# Designing a three-helix minibinder against the FimD/PapC C-terminal domain

The binder covered a mixed surface on its target, a FimD/PapC C-terminal domain-containing protein from *Citrobacter freundii*. Proteins of the FimD/PapC family are outer-membrane ushers that help assemble pili on bacterial surfaces. The patch was built mostly from strands: Phe22, Gly36, Asn38, the run from Val47 to Gln52, and the run from Arg55 to Arg59. Loop residues Leu35, Ser46, Ile92, Gly93, Ser95 and Arg97 lay around it. It therefore offered greasy side chains (Phe22, Phe57, Ile92), positive charge (Arg55, Arg59) and exposed strand backbone.

Everything here about structure and binding was computed; nothing was measured at the bench.

Target sequence: MVPRDGAVVKVTFATQQGQSVFVTLRRSDNSFIPLGANILNEQGESVGAMGQAGRAFLRGIEQRGSLKVIWGSDAASYCDVSYQIPDAPAMIGKSIRLETLICQMPGAGK

The starting design was an 86-residue minibinder that met the target through helices 1 and 2. On helix 1, Val11 sat among the target's Phe22, Phe57 and Ile92, while Asp10 formed a salt bridge with Arg55. On helix 2, Asp37 formed another with Arg59.

Starting design: SAEEQENMLDVVITLSDMITILLGKGNIRMARLFISDQLGLLKELAKSSPEAARAHRELRAVRGDPFRYARVLKEAVRRLEAEARQ

Each mutant below was made from the working design, meaning the best one predicted up to that point.

## 1. Lys25→Arg with Phe34→Tyr

Lys25, on helix 1, hydrogen-bonded to the backbone of the target's Gly36 and lay against that residue. Phe34, on helix 2, rested on Phe57, Leu58 and Arg59. This mutant carried a replacement at each position.

The interaction made by the Lys25→Arg, Phe34→Tyr variant was predicted to gain strength over the starting design, so it became the working design. Arg25 kept the hydrogen bond to Gly36. Tyr34 stayed against Phe57 and Arg59, gave up Leu58, and added a hydrogen bond to the backbone of Phe57. A likely reason is that tyrosine kept the aromatic ring and brought a polar group, but the two replacements were not separated.

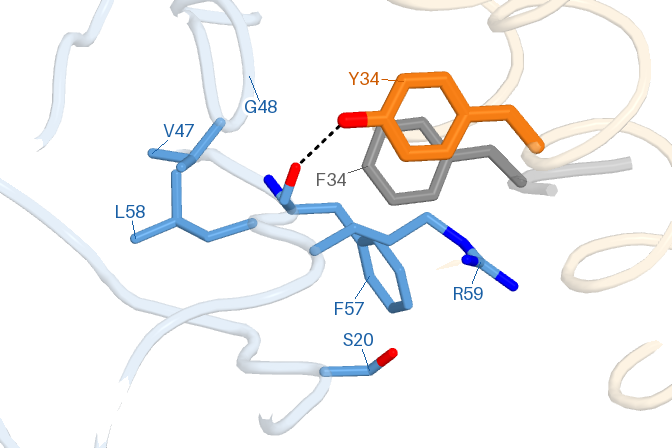
Close-up of Phe34→Tyr, with the old side chain in gray, the new one in orange and target residues Ser20, Val47, Gly48, Phe57, Leu58 and Arg59 in blue. These views use one predicted model apiece and draw its polar contacts as dashes; some don't hold up in repeat predictions, and the text doesn't count them.

## 2. Asp17→Asn

Asp17, on helix 1, touched the target's Gly51 and Gln52, and hydrogen-bonded to both the backbone and the side chain of Gln52. The replacement had nearly the same size but no negative charge.

Binding with Asp17→Asn was predicted to worsen, and the working design stayed as it was. Asn17 kept the hydrogen bond to the Gln52 backbone and gained contact with Leu35, but lost the bond to the Gln52 side chain. Elsewhere, Leu33 came away from Arg59, and Tyr34 lost its hydrogen bond to Phe57. The loss of charge and of polar contacts probably outweighed the extra touch on Leu35.

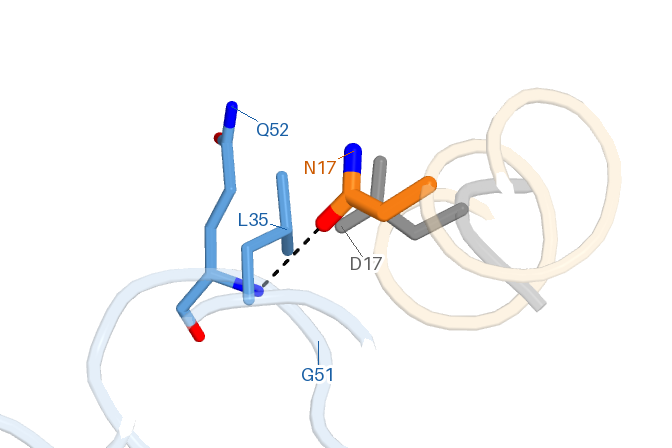
Close-up of Asp17→Asn, with target residues Leu35, Gly51 and Gln52.

## 3. Leu41→Phe

Leu41, on helix 2, made only marginal contact with the target's Ile92 and Gly93. The replacement put a larger, aromatic side chain there.

Binding after Leu41→Phe was predicted to be much stronger, and this mutant became the working design. Phe41 settled against Phe57 and Ile92, and Asp10 gained contact with Phe22. The inference is simple: a bigger nonpolar side chain covered greasy target surface that leucine had left largely unused.

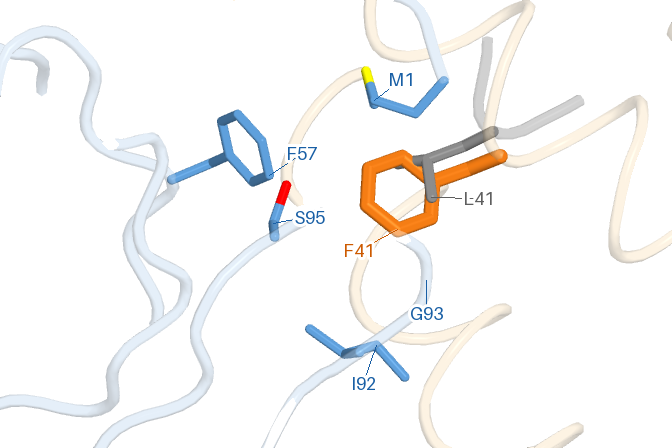
Close-up of Leu41→Phe, with target residues Met1, Phe57, Ile92, Gly93 and Ser95.

## 4. Val62→Ala

Val62 was on helix 3, which had no part in the interface, and it had no lasting contact with the target. The replacement trimmed its side chain.

Following Val62→Ala, the target was expected to be bound about as well as by the working design, which was kept. Ala62 made no lasting contact either. With the target out of reach before and after, a smaller side chain here had little to change at the interface.

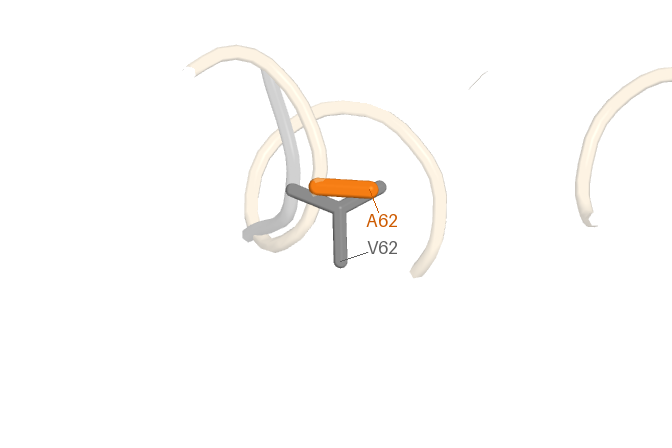
Close-up of Val62→Ala, where no target residue is close enough to be drawn.

## 5. Val11→Phe with Asp37→Tyr

Val11 sat on helix 1 among the target's Phe22, Phe57 and Ile92. Asp37, on helix 2, touched Phe57 and held a salt bridge with Arg59. Both received aromatic replacements.

The interaction made by the Val11→Phe, Asp37→Tyr variant was predicted to lose a great deal of strength against the working design, which was retained. Phe11 reached Arg97 but left Phe57. Tyr37 touched Phe57 and Arg59 and hydrogen-bonded to Arg59, without the salt bridge. Asp10 also lost its salt bridge with Arg55, and Phe41 moved from Ile92 to Phe22. Less charge pairing is a plausible cause, though this mutant could not say which replacement mattered more.

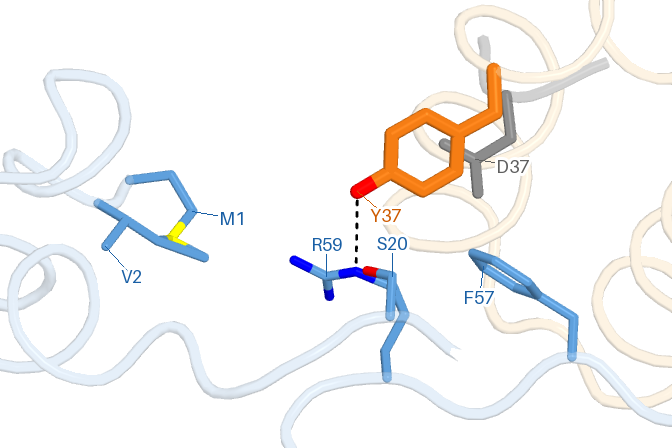
Close-up of Asp37→Tyr, with target residues Met1, Val2, Ser20, Phe57 and Arg59.

## 6. Asp37→Leu with Gly40→Leu

Asp37 again began with its contact to Phe57 and its salt bridge to Arg59. Gly40, one turn further along helix 2, had no lasting contact with the target. Leucine replaced both.

Binding with Asp37→Leu and Gly40→Leu was predicted to worsen greatly, and the working design was unchanged. Leu37 still touched Phe57 but could not pair with Arg59, and Leu40 found no lasting partner. Leu33 also lost Arg59, while Ile21 gained Ala49. Leaving the arginine without its negative partner probably hurt, but the share due to Leu40 is unknown.

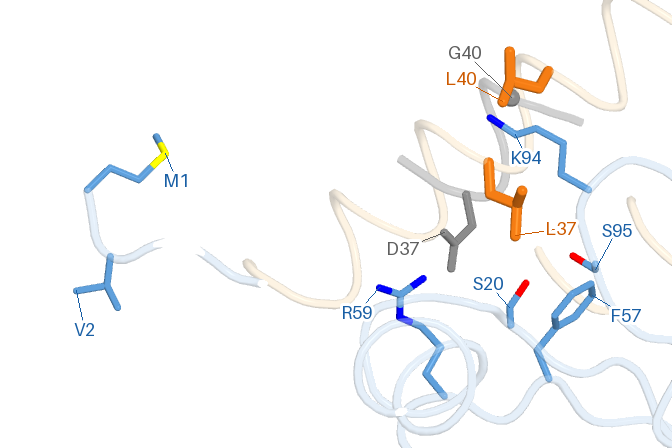
Close-up of Asp37→Leu and Gly40→Leu, with target residues Met1, Val2, Ser20, Phe57, Arg59, Lys94 and Ser95.

## 7. Ser48→Arg

Ser48 lay on helix 2, beyond the part that met the target, and had no lasting contact with it. The replacement was long and positively charged.

Binding after Ser48→Arg was predicted to be about the same, so the working design carried on. Arg48 found no lasting contact despite its length. The position seems to have been too far from the interface for the added charge to matter much.

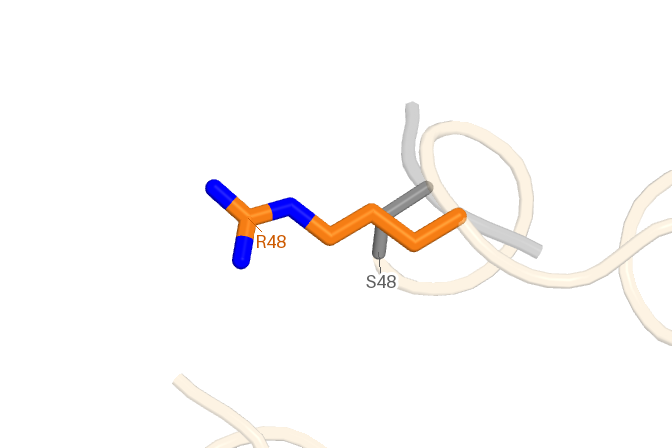
Close-up of Ser48→Arg, where no target residue is close enough to be drawn.

## 8. Ala53→Lys

Ala53, on helix 3, was also without lasting target contact. Lysine brought length and positive charge to it.

Following Ala53→Lys, the target was predicted to be bound about as well as by the working design, which stayed in place. Lys53 gained no lasting contact. As at position 48, the new charge apparently had nothing on the target to work with.

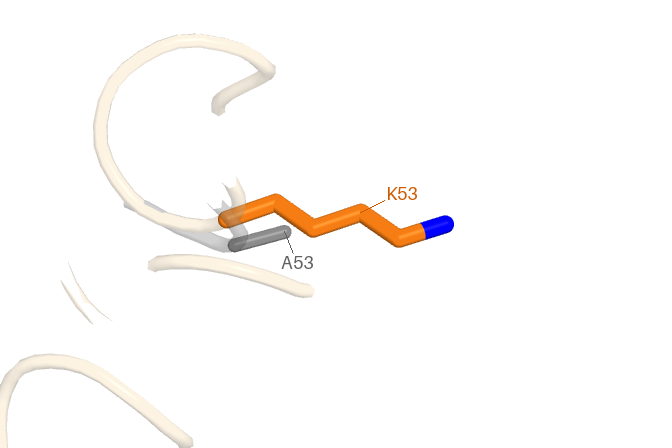
Close-up of Ala53→Lys, where no target residue is close enough to be drawn.

## 9. Val11→Ile with Asp37→Ile

This mutant returned to two interface positions: Val11, among Phe22, Phe57 and Ile92, and Asp37, with its Phe57 contact and Arg59 salt bridge. Isoleucine was the replacement at both.

The interaction made by the Val11→Ile, Asp37→Ile variant was predicted to be far weaker than that of the working design, which was kept. Ile11 held all three of valine's contacts. Ile37 kept Phe57 but lost the salt bridge, and both Met8 and Phe41 came away from Ile92. The missing charge at position 37 is a reasonable suspect, yet the small added bulk at position 11 cannot be ruled out.

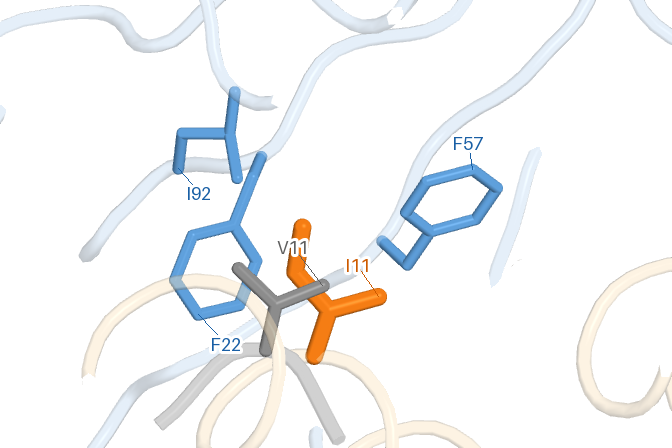
Close-up of Val11→Ile, with target residues Phe22, Phe57 and Ile92.

## 10. Val11→Phe

Here the phenylalanine replacement at position 11 was made alone, with Asp37 left intact. Valine's partners were again Phe22, Phe57 and Ile92.

Binding with Val11→Phe was predicted to worsen greatly, and the working design remained. Phe11 kept all three partners and added Arg97. However, Asp10 lost its packing against Arg55, Asp17 its hydrogen bond to the Gln52 side chain, and Asp37 its contact with Phe57. The larger ring was probably too bulky for this spot and disturbed its neighbors. It was enough for a large predicted loss without any change at position 37.

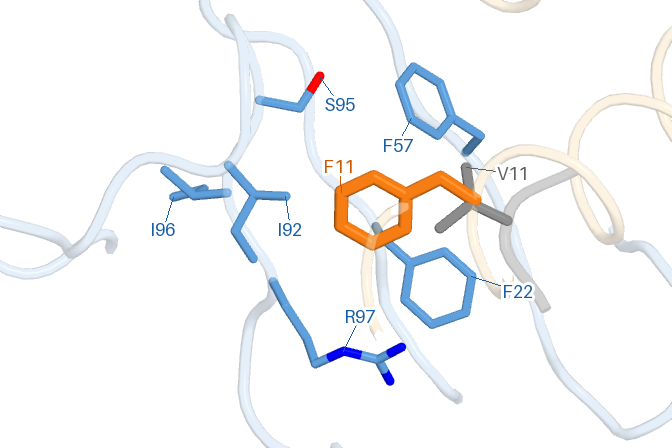
Close-up of Val11→Phe, with target residues Phe22, Phe57, Ile92, Ser95, Ile96 and Arg97.

## 11. Ile21→Val with Asp37→Glu

Ile21, on helix 1, lay against the target's Leu35 and Gly36. Asp37 touched Phe57 and paired with Arg59. The replacements were a slightly smaller nonpolar residue and a longer one of the same charge.

Binding after Ile21→Val and Asp37→Glu was predicted to be weaker, and the working design was not changed. Val21 kept both contacts. Glu37 kept Phe57 and the salt bridge and also lay against Arg59, while Met18 gained Phe57. These contacts do not explain the loss; the altered side-chain sizes may have fitted less well, but the two effects cannot be separated.

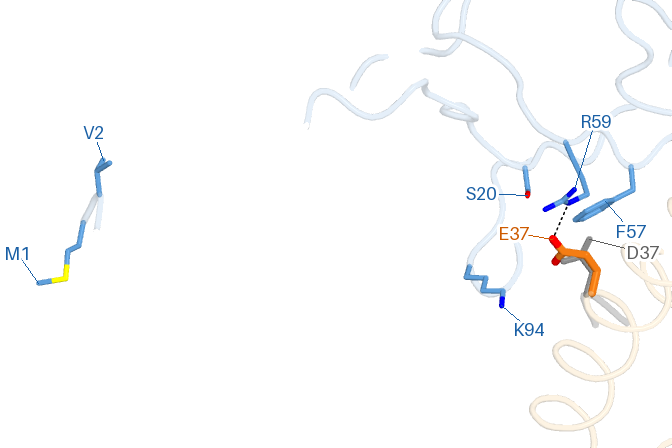
Close-up of Asp37→Glu, with target residues Met1, Val2, Ser20, Phe57, Arg59 and Lys94.

## 12. Asp17→Gly with Phe41→Val

Asp17 contributed its contacts with Gly51 and Gln52 and its two hydrogen bonds to Gln52. Phe41 covered Phe57 and Ile92. Both replacements removed side-chain bulk.

Following Asp17→Gly and Phe41→Val, the target was expected to be bound much worse than by the working design, which was retained. Neither Gly17 nor Val41 kept a lasting contact, and Met18's new touch on Phe57 was small compensation. Losing polar contacts at one site and nonpolar cover at the other likely both cost something, in unknown proportion.

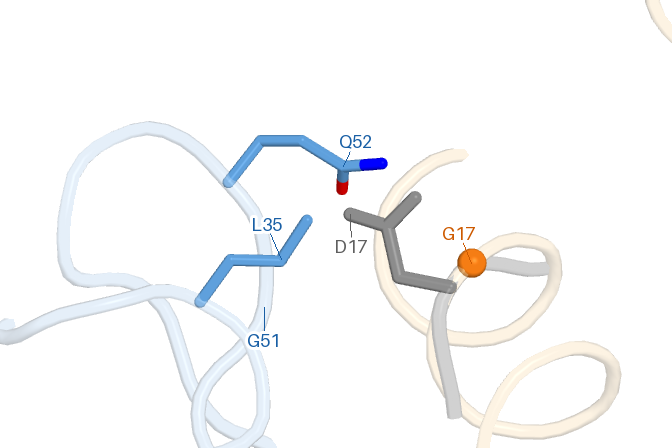
Close-up of Asp17→Gly, with target residues Leu35, Gly51 and Gln52.

## 13. Met18→Asn

Met18, on helix 1, rested on the target's Ala49 and Met50, within a strand. The replacement exchanged a long nonpolar side chain for a short polar one.

The interaction made by the Met18→Asn variant was predicted to gain strength over the working design, and this mutant took its place. Asn18 stayed against Ala49, hydrogen-bonded to its backbone and let go of Met50. Thr14 gained Phe57, Ile21 gained Ala49 and Met30 gained Val47, while Asp10 lost Phe22. The likely advantage was a polar side chain that could satisfy exposed strand backbone.

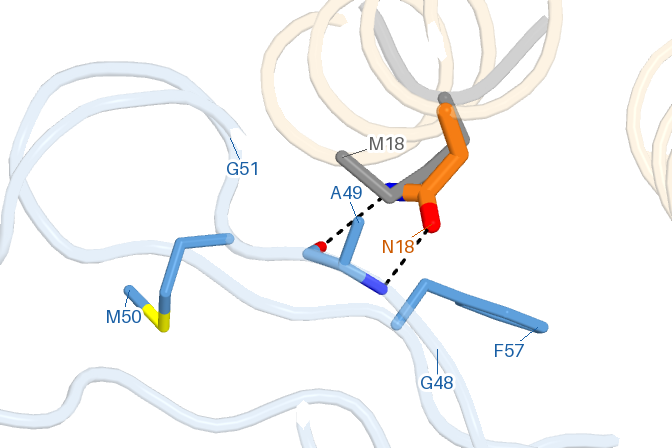
Close-up of Met18→Asn, with target residues Gly48, Ala49, Met50, Gly51 and Phe57.

## 14. Leu15→Met

Leu15, on helix 1, lay against the target's Phe57. Methionine offered another nonpolar side chain, more flexible than leucine.

Binding with Leu15→Met was predicted to hold about level, and the working design stayed. Met15 kept its place against Phe57. Met30 gained Ser46, whereas Asp37 lost Phe57. One greasy side chain appears to have served about as well as the other.

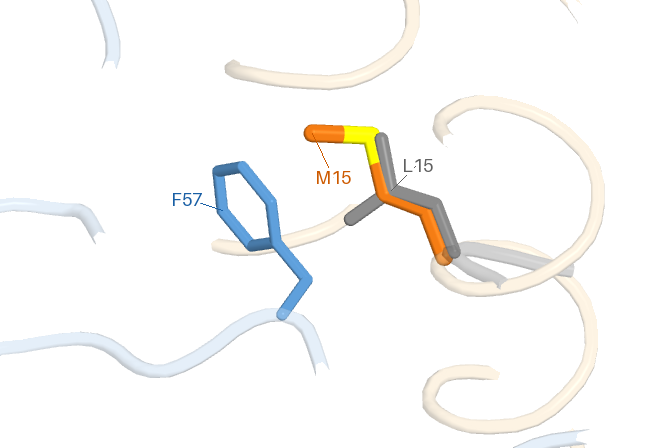
Close-up of Leu15→Met, with target residue Phe57.

## 15. Met8→Leu

Met8, near the start of helix 1, covered the target's Ile92. The replacement was again nonpolar, but branched.

Binding after Met8→Leu was predicted to be about the same, and the working design was kept. Leu8 still covered Ile92, and Asp10 gained contact with Phe22. The similar size and greasiness of the two side chains probably account for the small difference.

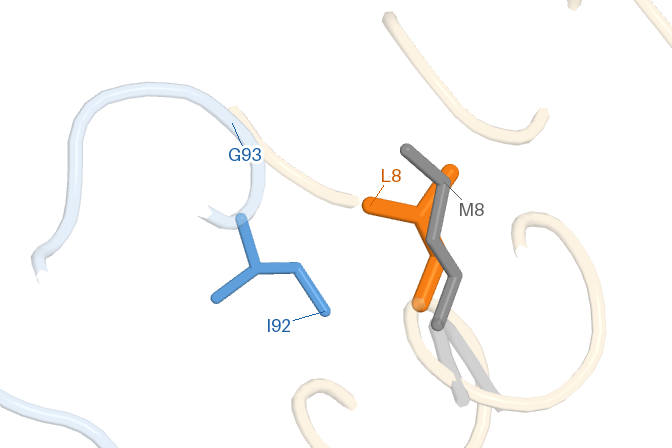
Close-up of Met8→Leu, with target residues Ile92 and Gly93.

## 16. Val11→Pro

Val11 still sat among Phe22, Phe57 and Ile92. Proline is also nonpolar and similar in size, but its ring restricts the backbone.

Following Val11→Pro, the target was predicted to be bound worse than by the working design, which therefore remained unchanged. Pro11 touched the same three residues, so the contacts do not explain the loss. Proline generally suits the middle of a helix poorly, which may be the reason.

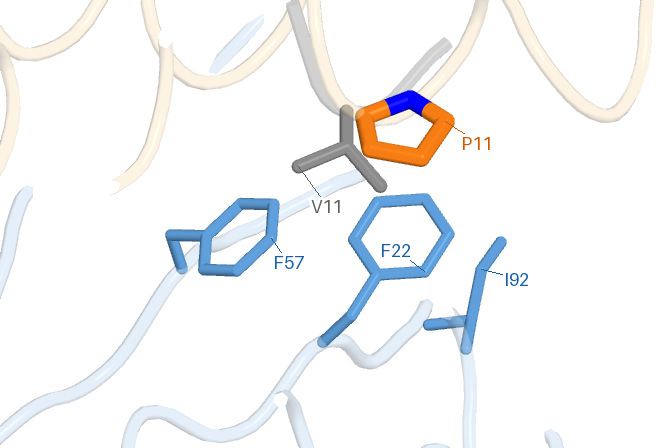
Close-up of Val11→Pro, with target residues Phe22, Phe57 and Ile92.

## The final design

The best design overall was the mutant from trial 13. It combined Lys25→Arg, Phe34→Tyr, Leu41→Phe and Met18→Asn, and was predicted to bind far better than the starting design.

Final design: SAEEQENMLDVVITLSDNITILLGRGNIRMARLYISDQLGFLKELAKSSPEAARAHRELRAVRGDPFRYARVLKEAVRRLEAEARQ

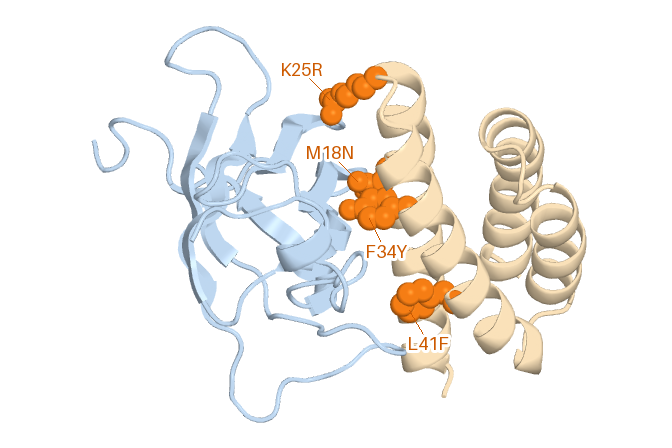
The whole final complex, with the target in pale blue, the binder in pale orange and the side chains that differ from the start as orange spheres.

## What this target wants from a binder

The predictions favor nonpolar cover over Phe22, Phe57 and Ile92. Position 41 favored phenylalanine over leucine by a wide margin. Position 11 favored valine: phenylalanine and proline each did worse alone, and isoleucine was tried only in a losing pair. Positions 8 and 15 needed a greasy side chain but accepted either leucine or methionine.

Polar groups paid off where strand backbone was exposed. Asparagine at position 18 met Ala49, and aspartate at position 17 was favored over asparagine beside Gln52. Tyrosine at 34 and arginine at 25 came as a favorable pair, so their separate worth is unknown.

Negative charge appears to suit the target's arginines. Asp10 paired with Arg55, though it was never replaced. Asp37 paired with Arg59, and every mutant that changed it was predicted to bind worse, with the smallest setback when glutamate kept the charge. Because each also carried a second replacement, that lesson remains tentative.

The predictions advise against crowding position 11, placing proline there, or stripping side chains from positions 17 and 41 together. Positions 48, 53 and 62 lay away from the target, and the single changes tried there made little predicted difference.